The target is a winged helix-turn-helix transcriptional regulator from Treponema parvum.

Target sequence: MDIEKIYNAFREEIPVFTAFSDDERFKLFLRILQAGETGIHVNAVKALSHLSRPAVSHHLKILKTCGLIDFRKSGTKIYYYVSCKDKFSKLKKNLSILSQGIQDTDLEEIASSDEIKEILGSDK

Starting antibody Fv, numbered sequentially along each chain: VH: QVHLVQSGAEVKEPGSSVTVSCKASGGDFDDLAVSWVRQAPGQGLEWMGGIEAFPGDTTSAQRFQGRVTFTADESTTTVYMDLSSLRSDDTAVYYCARLETSPGRPSSSDGYYLMASWGQGTLVTVSS VL: EIVMTQSPATLSLSSGERATLSCRASRSVSNYLAWYQQKPGQAPRLLIYDASTRATGFSARFAGSGSGTEFTLTISSLQSEDSAIYYCQQADLGMRFTFGQGTKVEIK

Co-folded model of the target and the binder:
């Protein structure tokens, strides 16, 4: 079991977990995903939601900043689409590392590991 | 505190175009949302439209559709209103107003836009 | 489009009197209703939002009430500095807004 490897894998994924921690933001992400590569204008996203326009804009900004969605301009309109294939490939790999670690856990062996002491800080 | 400074007064010929600038200070460009409101002499307030600087999405009132364009410039934190095909009844003071989400409501659910800070106004006179 | 109708057009009162301004929406706007004060030669100032919440910098003499389609702004003891035009505005949950025509408040 390599605890430092597990820690480092998940530390990089925290922003994605934060982005999906809001139910309404995750629903908006799914609606954008359903629009496919063509994407969806914010007015159509809002029409499928009870959220106010500033609330929709707030969530779209968070999703964009995390690299989960992107947008393109077509004429005067902005269309959003899901743009996170690489991010999800990394997330899937990192989750598999944790899953394997859980299955392989020897708690007595891990508790004596120098790697755990290094991550959690030194004994006083 | 957000402060909005608009460009100076203009006198225009009918059929021409005008650009009014609105420079914002005291906030982030990515959070900048601006609405435009005009007031003809002795008349009430008339909403024209607006822009969310991120990502540049705009909305126009139906009566100005095809004549008004809103843009934003990140390097100067300035929004612009362009009104084309001017006529004498376009003579008015043009205001920009910064949109802020309503205090005390969750911004993630039901916060709505308020015209919280206003520019000083720009008089546009369309002479015949 | 939501039409906002204000009454009266002009309200002339003596200092110290109670002013009552009415605003009616053509369809329900819940409590997404704002009031603005505009003095001559100045930009409007946000006075009331959420129908009844006073913006920072305004005296408790200003009170808003109502919901749905009927709204009221009350000035409980009219002062000379309250002489202005007052506008109600529906604050749609989108980015579209409409204003009433305004009520001018004058001190006799």
């Amino acid at each position: 079991m390599d605890i430092e490897k597990i820690y480092n894998a998940f530390r990089e994924e925290i922003p994605v977990f934060t982005a999906f921690s809001d139910d309404e933001r995750f629903k908006l992400f799914l609606r954008i995903l359903q629009a496919g590569e063509t994407g969806i204008h914010v007015n159509a996203v809002k029409a499928l939601s009870h959220l106010s326009r500033p609330a929709v804009s707030h969530h779209l900004k968070i999703l964009k900043t995390c690299g989960l969605i992107d947008f393109r301009k077509s004429g005067t309109k902005i269309y959003y689409y899901v743009s996170c294939k690489d991010k999800f490939s990394k997330l899937k790999k990192n989750l598999s590392i944790l899953s394997q670690g859980i299955q392989d856990t020897d708690l007595e062996e891990i508790a004596s590991s120098d790697e755990i002491k290094e991550i959690l800080g030194s004994d006083k | 505190q957000v402060h909005l400074v608009q460009s100076g007064a203009e006198v225009k010929e009918p059929g021409s175009s005008v650009t009014v600038s609105c420079k914002a200070s005291g906030g982030d460009f990515d959070d900048l949302a601006v609405s435009w409101v005009r007031q003809a002499p002795g008349q009430g307030l008339e909403w024209m439209g607006g822009i969310e600087a991120f990502p540049g999405d705009t909305t126009s009132a139906q009566r100005f559709q095809g004549r008004v364009t809103f843009t934003a410039d990140e390097s100067t934190t300035t929004v612009y209103m362009d009104l084309s095909s001017l006529r004498s009844d376009d003579t008015a003071v043009y205001y920009c107003a910064r949109l802020e989400t309503s205090p005390g409501r969750p911004s993630s659910s039901d916060g709505y836009y308020l015209m919280a800070s206003w520019g000083q106004g720009t008089l546009v006179t369309v002479s015949s | 489009e939501i039409v906002m109708t204000q009454s009266p057009a002009t309200l002339s009162l003596s200092s110290g009197e109670r002013a009552t301004l009415s605003c009616r929406a053509s369809r329900s706007v819940s409590n997404y209703l704002a009031w603005y004060q505009q003095k001559p030669g100045q930009a409007p100032r946000l006075l009331i939002y959420d129908a009844s919440t006073r913006a920072t910098g305004f005296s408790a003499r200003f009170a808003g009430s109502g919901s749905g389609t009927e709204f009221t702004l009350t000035i409980s003891s009219l002062q000379s500095e309250d002489s202005a035009i007052y506008y109600c505005q529906q604050a749609d949950l989108g980015m579209r807004f409409t204003f009433g025509q305004g009520t001018k408040v004058e001190i006799k």

Every structure and binding outcome here is a prediction from modeling, not a measurement.

## Candidate 1

We begin with heavy-chain Asp57Pro + Ser108Pro + light-chain Leu93Ser. Asp57 only grazes the target, the Ser108 backbone hydrogen-bonds to target His59, and Leu93 packs against target Ser52 and makes a backbone hydrogen bond with target Arg53.

If these mutations go ahead, the parent is predicted to remain much the better binder. No reliable pose emerges. Proline restricts the backbone and lacks an amide hydrogen, which may disturb either loop.

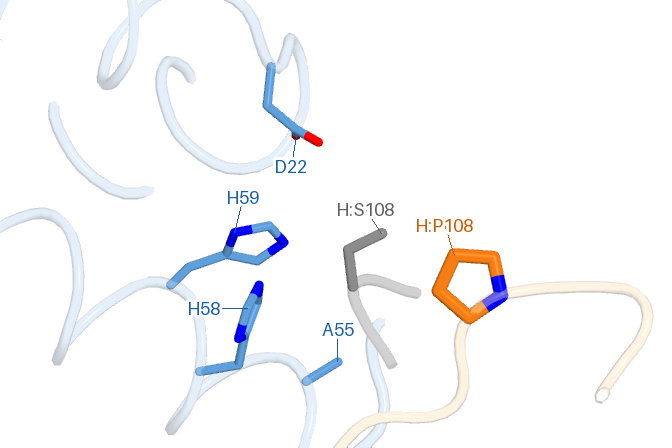
Heavy-chain Ser108Pro laid onto the parent's pose near target Asp22 and His59, with the old side chain gray, the new orange and the target blue. Throughout, dashed lines are the polar contacts of just the one model drawn; the text follows the consensus of the predictions, so the two can differ.

## Candidate 2

In heavy-chain Pro55Ile + Ser109Gln + light-chain Leu93Asn, the proline starts against target Phe71, Ile78 and Tyr80. Ser109 pairs its backbone with target Ser52, beside Leu93.

Owing to these mutations, the modeled complex weakens. Its pose is uncertain, so we cannot say which change is responsible.

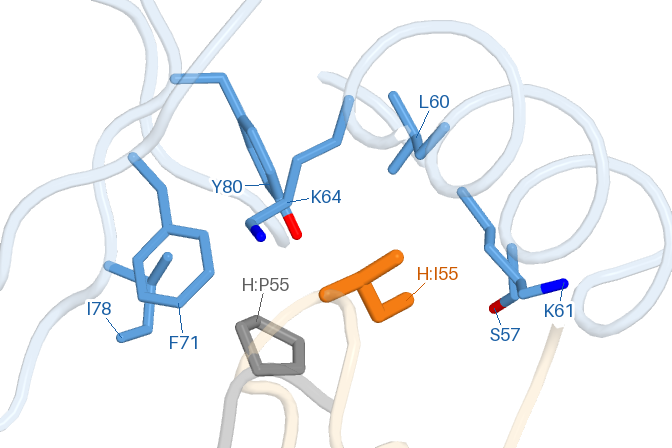
Heavy-chain Pro55Ile near target Phe71, Ile78 and Tyr80.

## Candidate 3

Next comes heavy-chain Glu52Gly + Ser109Ala + light-chain Leu93Ile. Glu52 forms a salt bridge with target Arg53 and a hydrogen bond to target Ser57, while the other two contact target Ser52.

Set against the parent, this variant is a far weaker predicted binder, with no dependable pose. Glycine can make neither of the glutamate's bonds, a plausible part of the cost.

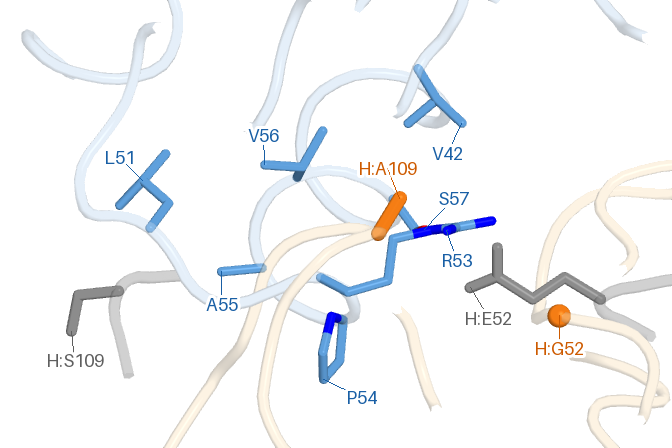
Heavy-chain Ser109Ala + Glu52Gly laid onto the parent's pose near target Leu51, Arg53 and Ser57.

## Candidate 4

Here we have heavy-chain Asp31Asn + Tyr113Phe + light-chain Met95Asp. Asp31 forms a salt bridge with target Lys61, Tyr113 rests on target Pro54, and Met95 lies against target Arg53.

The predicted effect on binding is favorable, and this becomes the parent. Asn31 hydrogen-bonds to Lys61, Phe113 stays on Pro54, and Asp95 packs against Arg53 and Pro54, forming a salt bridge with the arginine. Heavy-chain Glu52 switches from Arg53 to target Lys46, which heavy-chain Asp57 also engages. Better charge pairing may explain the gain, though no mutation is isolated.

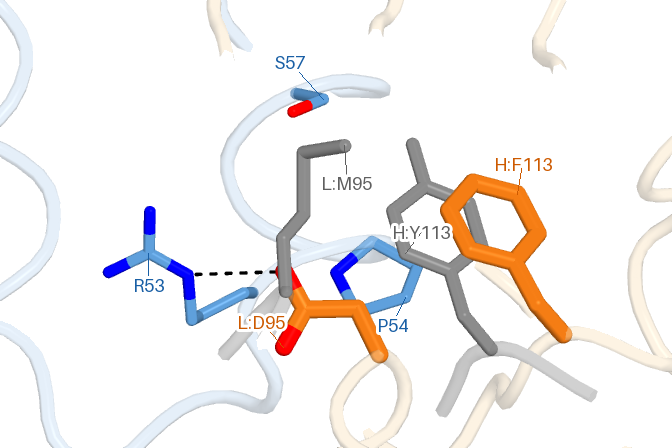
Light-chain Met95Asp + heavy-chain Tyr113Phe near target Arg53, Pro54 and Ser57.

## Candidate 5

Light-chain Leu93Ser now appears alone. The leucine packs against target Arg53 and shares a backbone hydrogen bond with it.

With this mutation, the complex is expected to form much less readily, and the pose is unresolved. Serine could keep the backbone bond, so this parent may depend on the leucine's packing.

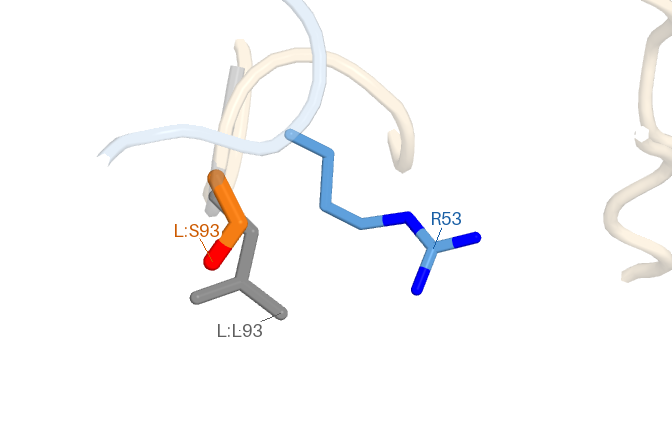
Light-chain Leu93Ser laid onto the parent's pose beside target Arg53.

## Candidate 6

Heavy-chain Gly111Asn changes a CDR-H3 residue whose backbone hydrogen-bonds to target Ser52.

For this variant, predicted binding deteriorates sharply, and no convincing pose is found. The loop probably needs glycine's small size or conformational freedom to approach so closely.

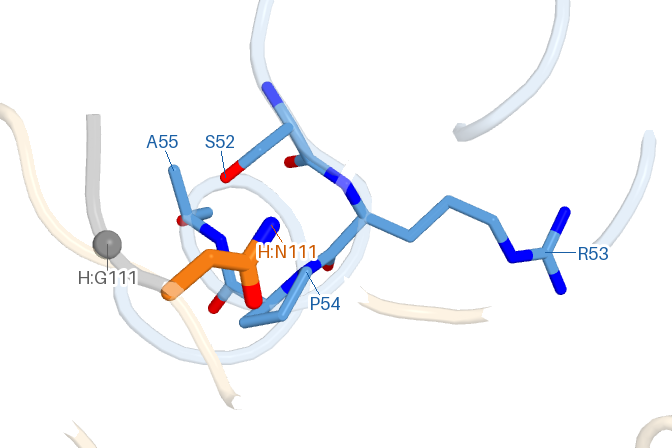
Heavy-chain Gly111Asn laid onto the parent's pose near target Ser52 through Ala55.

## Candidate 7

Heavy-chain Thr101Tyr replaces a threonine that has no consistent target contact in this parent.

If it goes ahead, the parent is predicted to be outperformed, so we carry it forward. Tyr101 packs against target Pro54, Ala55 and His58, and its ring seems to cover helix surface that threonine leaves open. Heavy-chain Ser109 also takes over the bond to target His59 from Ser108, hydrogen-bonds to target Asp22 and packs against target Glu24.

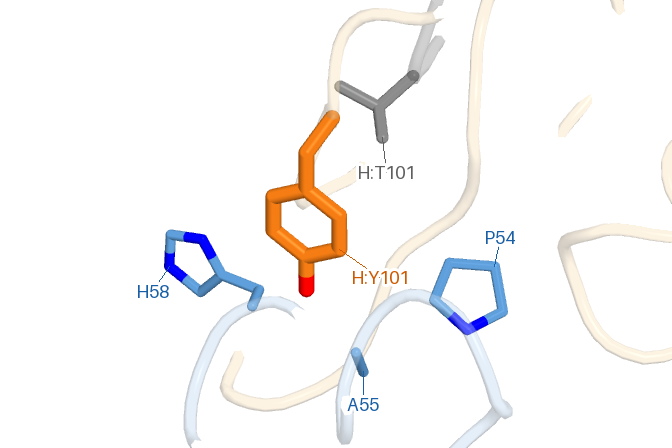
Heavy-chain Thr101Tyr beside target Pro54, Ala55 and His58.

## Candidate 8

Heavy-chain Phe54Tyr + Tyr101Leu + light-chain Asp95Ser touches three contact sites. Phe54 lies against target Lys64 and Phe71, Tyr101 covers the helix at target Pro54, and Asp95 pairs with target Arg53.

Owing to these mutations, the modeled complex weakens greatly and has no trustworthy pose. Giving up the ring at 101 and the salt bridge together may be costly, and the hydroxyl at 54 could contribute.

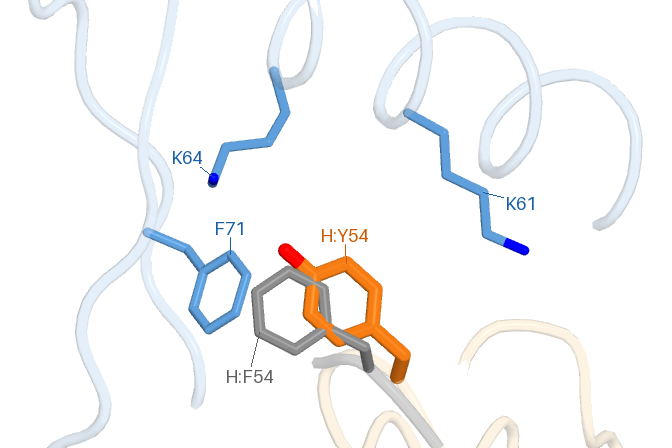
Heavy-chain Phe54Tyr near target Lys61, Lys64 and Phe71.

## Candidate 9

Now take heavy-chain Gly56Ala + light-chain Leu93Ser + Asp95Trp. Gly56 brushes target Ile78, Leu93 has its backbone bond to target Arg53, and Asp95 contacts Arg53 and target Pro54.

This variant is a stronger predicted binder than the parent and replaces it. Trp95 packs on Pro54, Ser93 only skims the target, and Ala56 makes no lasting contact. Heavy-chain Asp57 picks up the Arg53 salt bridge, and heavy-chain Phe54 trades target Lys64 for Ile78. Leu93Ser was harmful alone in an earlier parent. Perhaps the tryptophan supplies enough packing to make leucine dispensable.

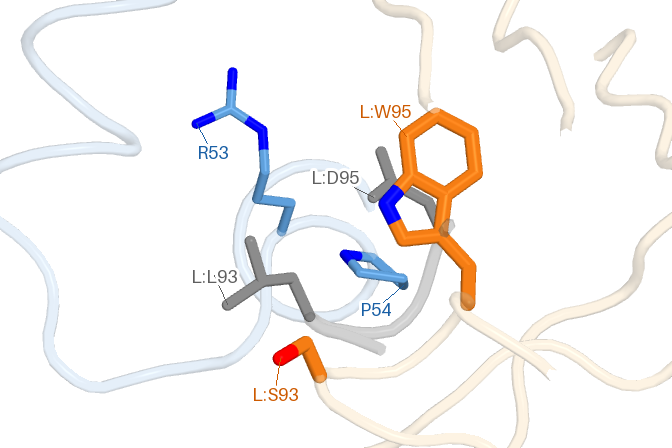
Light-chain Asp95Trp + Leu93Ser beside target Arg53 and Pro54.

## Candidate 10

In heavy-chain Glu52His + Asp110Thr + Phe113Lys, Glu52 starts bonded to target Lys46 and Ser57. Asp110 packs against target Leu51 and hydrogen-bonds to target Ser52, while Phe113 rests on target Pro54.

The predicted effect on binding is strongly unfavorable, with no settled pose. Removing two acids and adding a lysine probably suits this basic surface poorly.

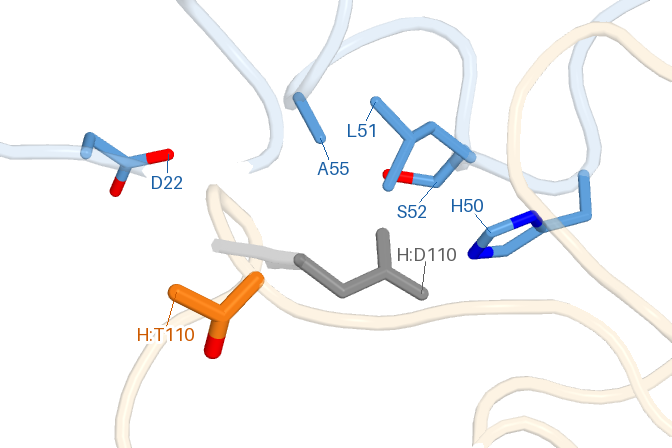
Heavy-chain Asp110Thr near target His50, Leu51 and Ser52.

## Candidate 11

Next is heavy-chain Asp30Tyr + Pro55Thr + light-chain Gly94Thr. Asp30 has no regular partner, Pro55 packs against target Val42 and Ile78, and Gly94 lightly touches target Ser52 and Pro54.

If the antibody takes these mutations, the complex is expected to form far less readily. Tyr30 reaches target Lys61 and Lys64, and Thr94 meets target Arg53, but Thr55 keeps only Val42. The added contacts may not repay the lost Ile78 packing or the altered loop preferences.

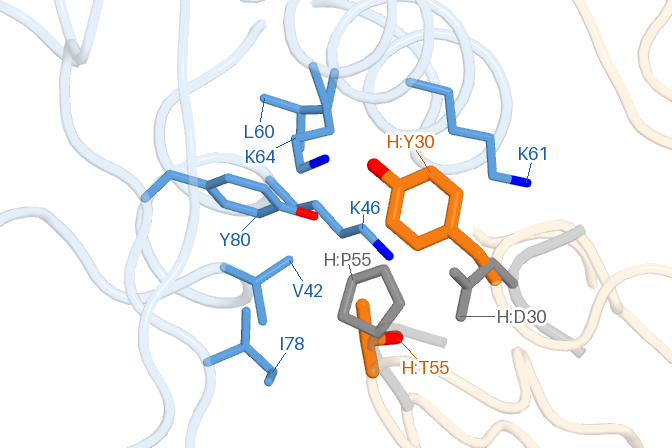
Heavy-chain Pro55Thr + Asp30Tyr near target Val42, Lys61, Lys64 and Ile78.

## Candidate 12

Heavy-chain Asn31Leu + Tyr101His + Phe113Tyr alters an asparagine now at the fringe of target Lys61 and two rings on target Pro54.

For this variant, predicted binding deteriorates badly, leaving the pose undetermined. Both rings become more polar, which may suit proline less well, although the starting design accommodates Tyr113.

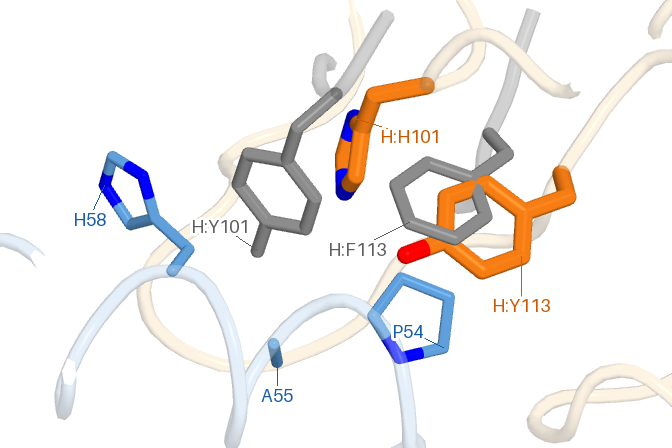
Heavy-chain Tyr101His + Phe113Tyr near target Pro54, Ala55 and His58.

## Candidate 13

With heavy-chain Phe54Val + Asp57Asn + Tyr112Leu, we change the ring on target Phe71 and Ile78, the acid bridging target Lys46 and Arg53, and a tyrosine grazing target Pro54.

If these go ahead, the parent is predicted to stay far ahead. Val54 retains only Phe71, Asn57 just brushes Lys46, and Leu112 remains peripheral. Losing both salt bridges and some hydrophobic packing is the likely explanation.

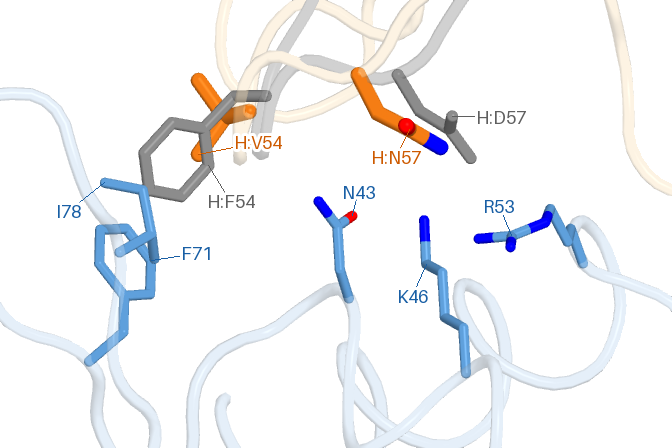
Heavy-chain Phe54Val + Asp57Asn near target Lys46, Arg53, Phe71 and Ile78.

## Candidate 14

Heavy-chain Phe54Ile + Pro55Leu + Tyr112Arg replaces the CDR-H2 pair covering target Val42, Phe71 and Ile78, along with the tyrosine near target Pro54.

Owing to these mutations, the modeled complex weakens substantially. The pose shifts: Ile54 moves onto target Ser57, Leu60 and Lys61, Leu55 spreads from Val42 toward target Arg53 and Ser57, and Arg112 stays marginal. Heavy-chain Glu52 loses target Lys46, and heavy-chain Ser109 loses target Asp22 and His59. The new contacts apparently cannot replace the old arrangement.

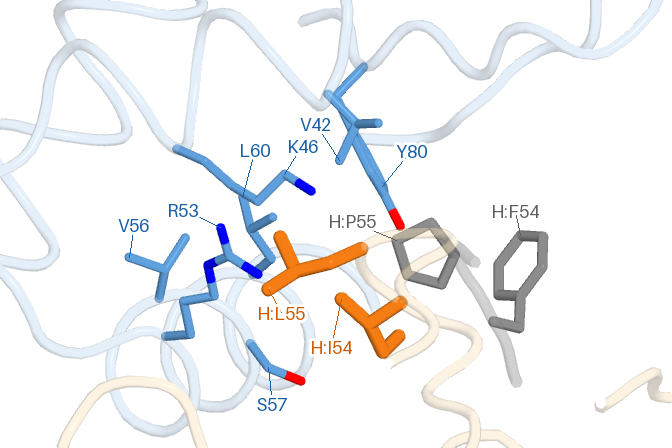
Heavy-chain Pro55Leu + Phe54Ile near target Val42, Arg53, Ser57 and Leu60.

## Candidate 15

In heavy-chain Glu52Tyr + Tyr101Ile + light-chain Ser93Lys, Glu52 begins bonded to target Lys46 and Ser57, Tyr101 packed on target Pro54, Ala55 and His58, and Ser93 loosely beside target Arg53.

Against the parent, this is a much weaker predicted binder, lacking a credible pose. Removing an acid and placing lysine near Arg53 probably worsens the charge match, and isoleucine may cover less helix than tyrosine.

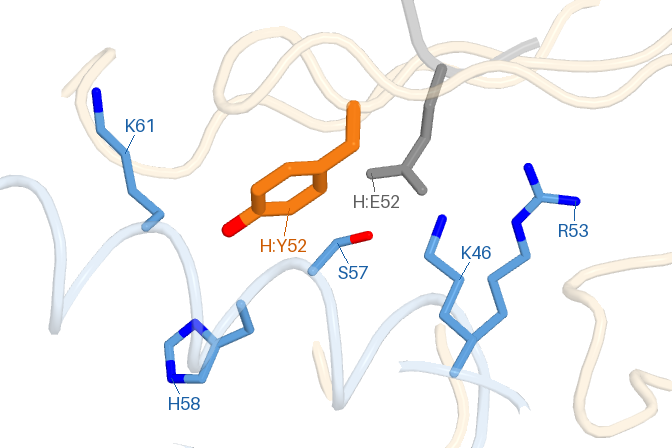
Heavy-chain Glu52Tyr near target Lys46, Arg53 and Ser57.

## Candidate 16

Heavy-chain Ser109Arg changes the serine that hydrogen-bonds to target Asp22 and His59 and packs against target Glu24.

The predicted effect on binding is strongly unfavorable. Rather than pairing with those acids, Arg109 lies along target His50 and Leu51, bonding to the backbones of His50 and target Ser52. Heavy-chain Asp110 loses its Leu51 packing and its bond to the Ser52 backbone. Arginine seems too large for the serine's niche.

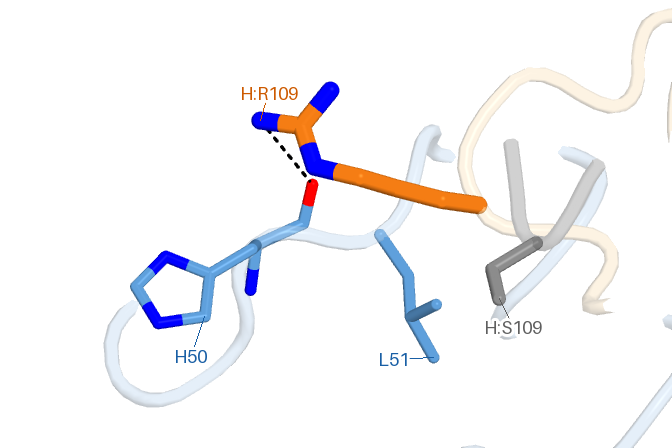
Heavy-chain Ser109Arg beside target His50 and Leu51, with the parent laid onto the new pose.

## What the target wants

The best design is candidate 9, carrying heavy-chain Asp31Asn + Gly56Ala + Thr101Tyr + Tyr113Phe + light-chain Leu93Ser + Met95Trp. Its predicted binding is far better than the starting design's, though its interface is modeled with only moderate confidence.

Final sequence: VH: QVHLVQSGAEVKEPGSSVTVSCKASGGDFDNLAVSWVRQAPGQGLEWMGGIEAFPADTTSAQRFQGRVTFTADESTTTVYMDLSSLRSDDTAVYYCARLEYSPGRPSSSDGYFLMASWGQGTLVTVSS VL: EIVMTQSPATLSLSSGERATLSCRASRSVSNYLAWYQQKPGQAPRLLIYDASTRATGFSARFAGSGSGTEFTLTISSLQSEDSAIYYCQQADSGWRFTFGQGTKVEIK

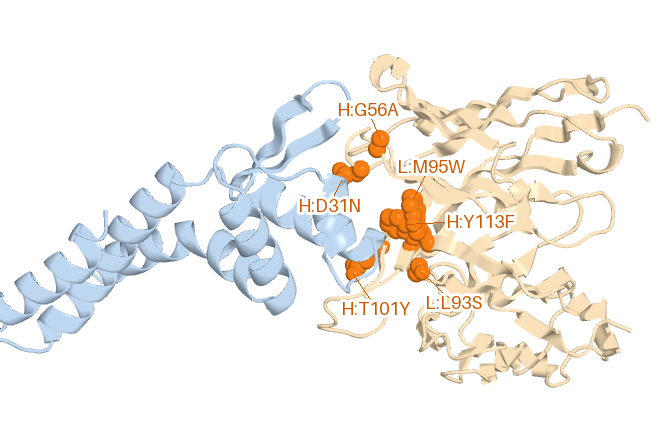
The final complex, with the target pale blue, the antibody pale orange and the mutated side chains as orange spheres.

The predictions favor aromatic rings around target Pro54, supplied by heavy-chain Tyr101 and Phe113 and light-chain Trp95. They favor acids at heavy-chain 52 and 57, facing target Lys46 and Arg53, and the hydrophobic heavy-chain Phe54 and Pro55 over target Val42, Phe71 and Ile78. In CDR-H3, they favor a compact Ser109, Asp110 and Gly111, hydrogen-bonding to target Asp22, Ser52 and His59.

The clearest things to avoid are arginine at heavy-chain 109, asparagine at heavy-chain 111, and serine at light-chain 93 without compensating changes. Removing the interface acids on the heavy chain, adding positive charge or replacing rings with aliphatic side chains also fares poorly in the predictions, though that evidence comes largely from combined mutations.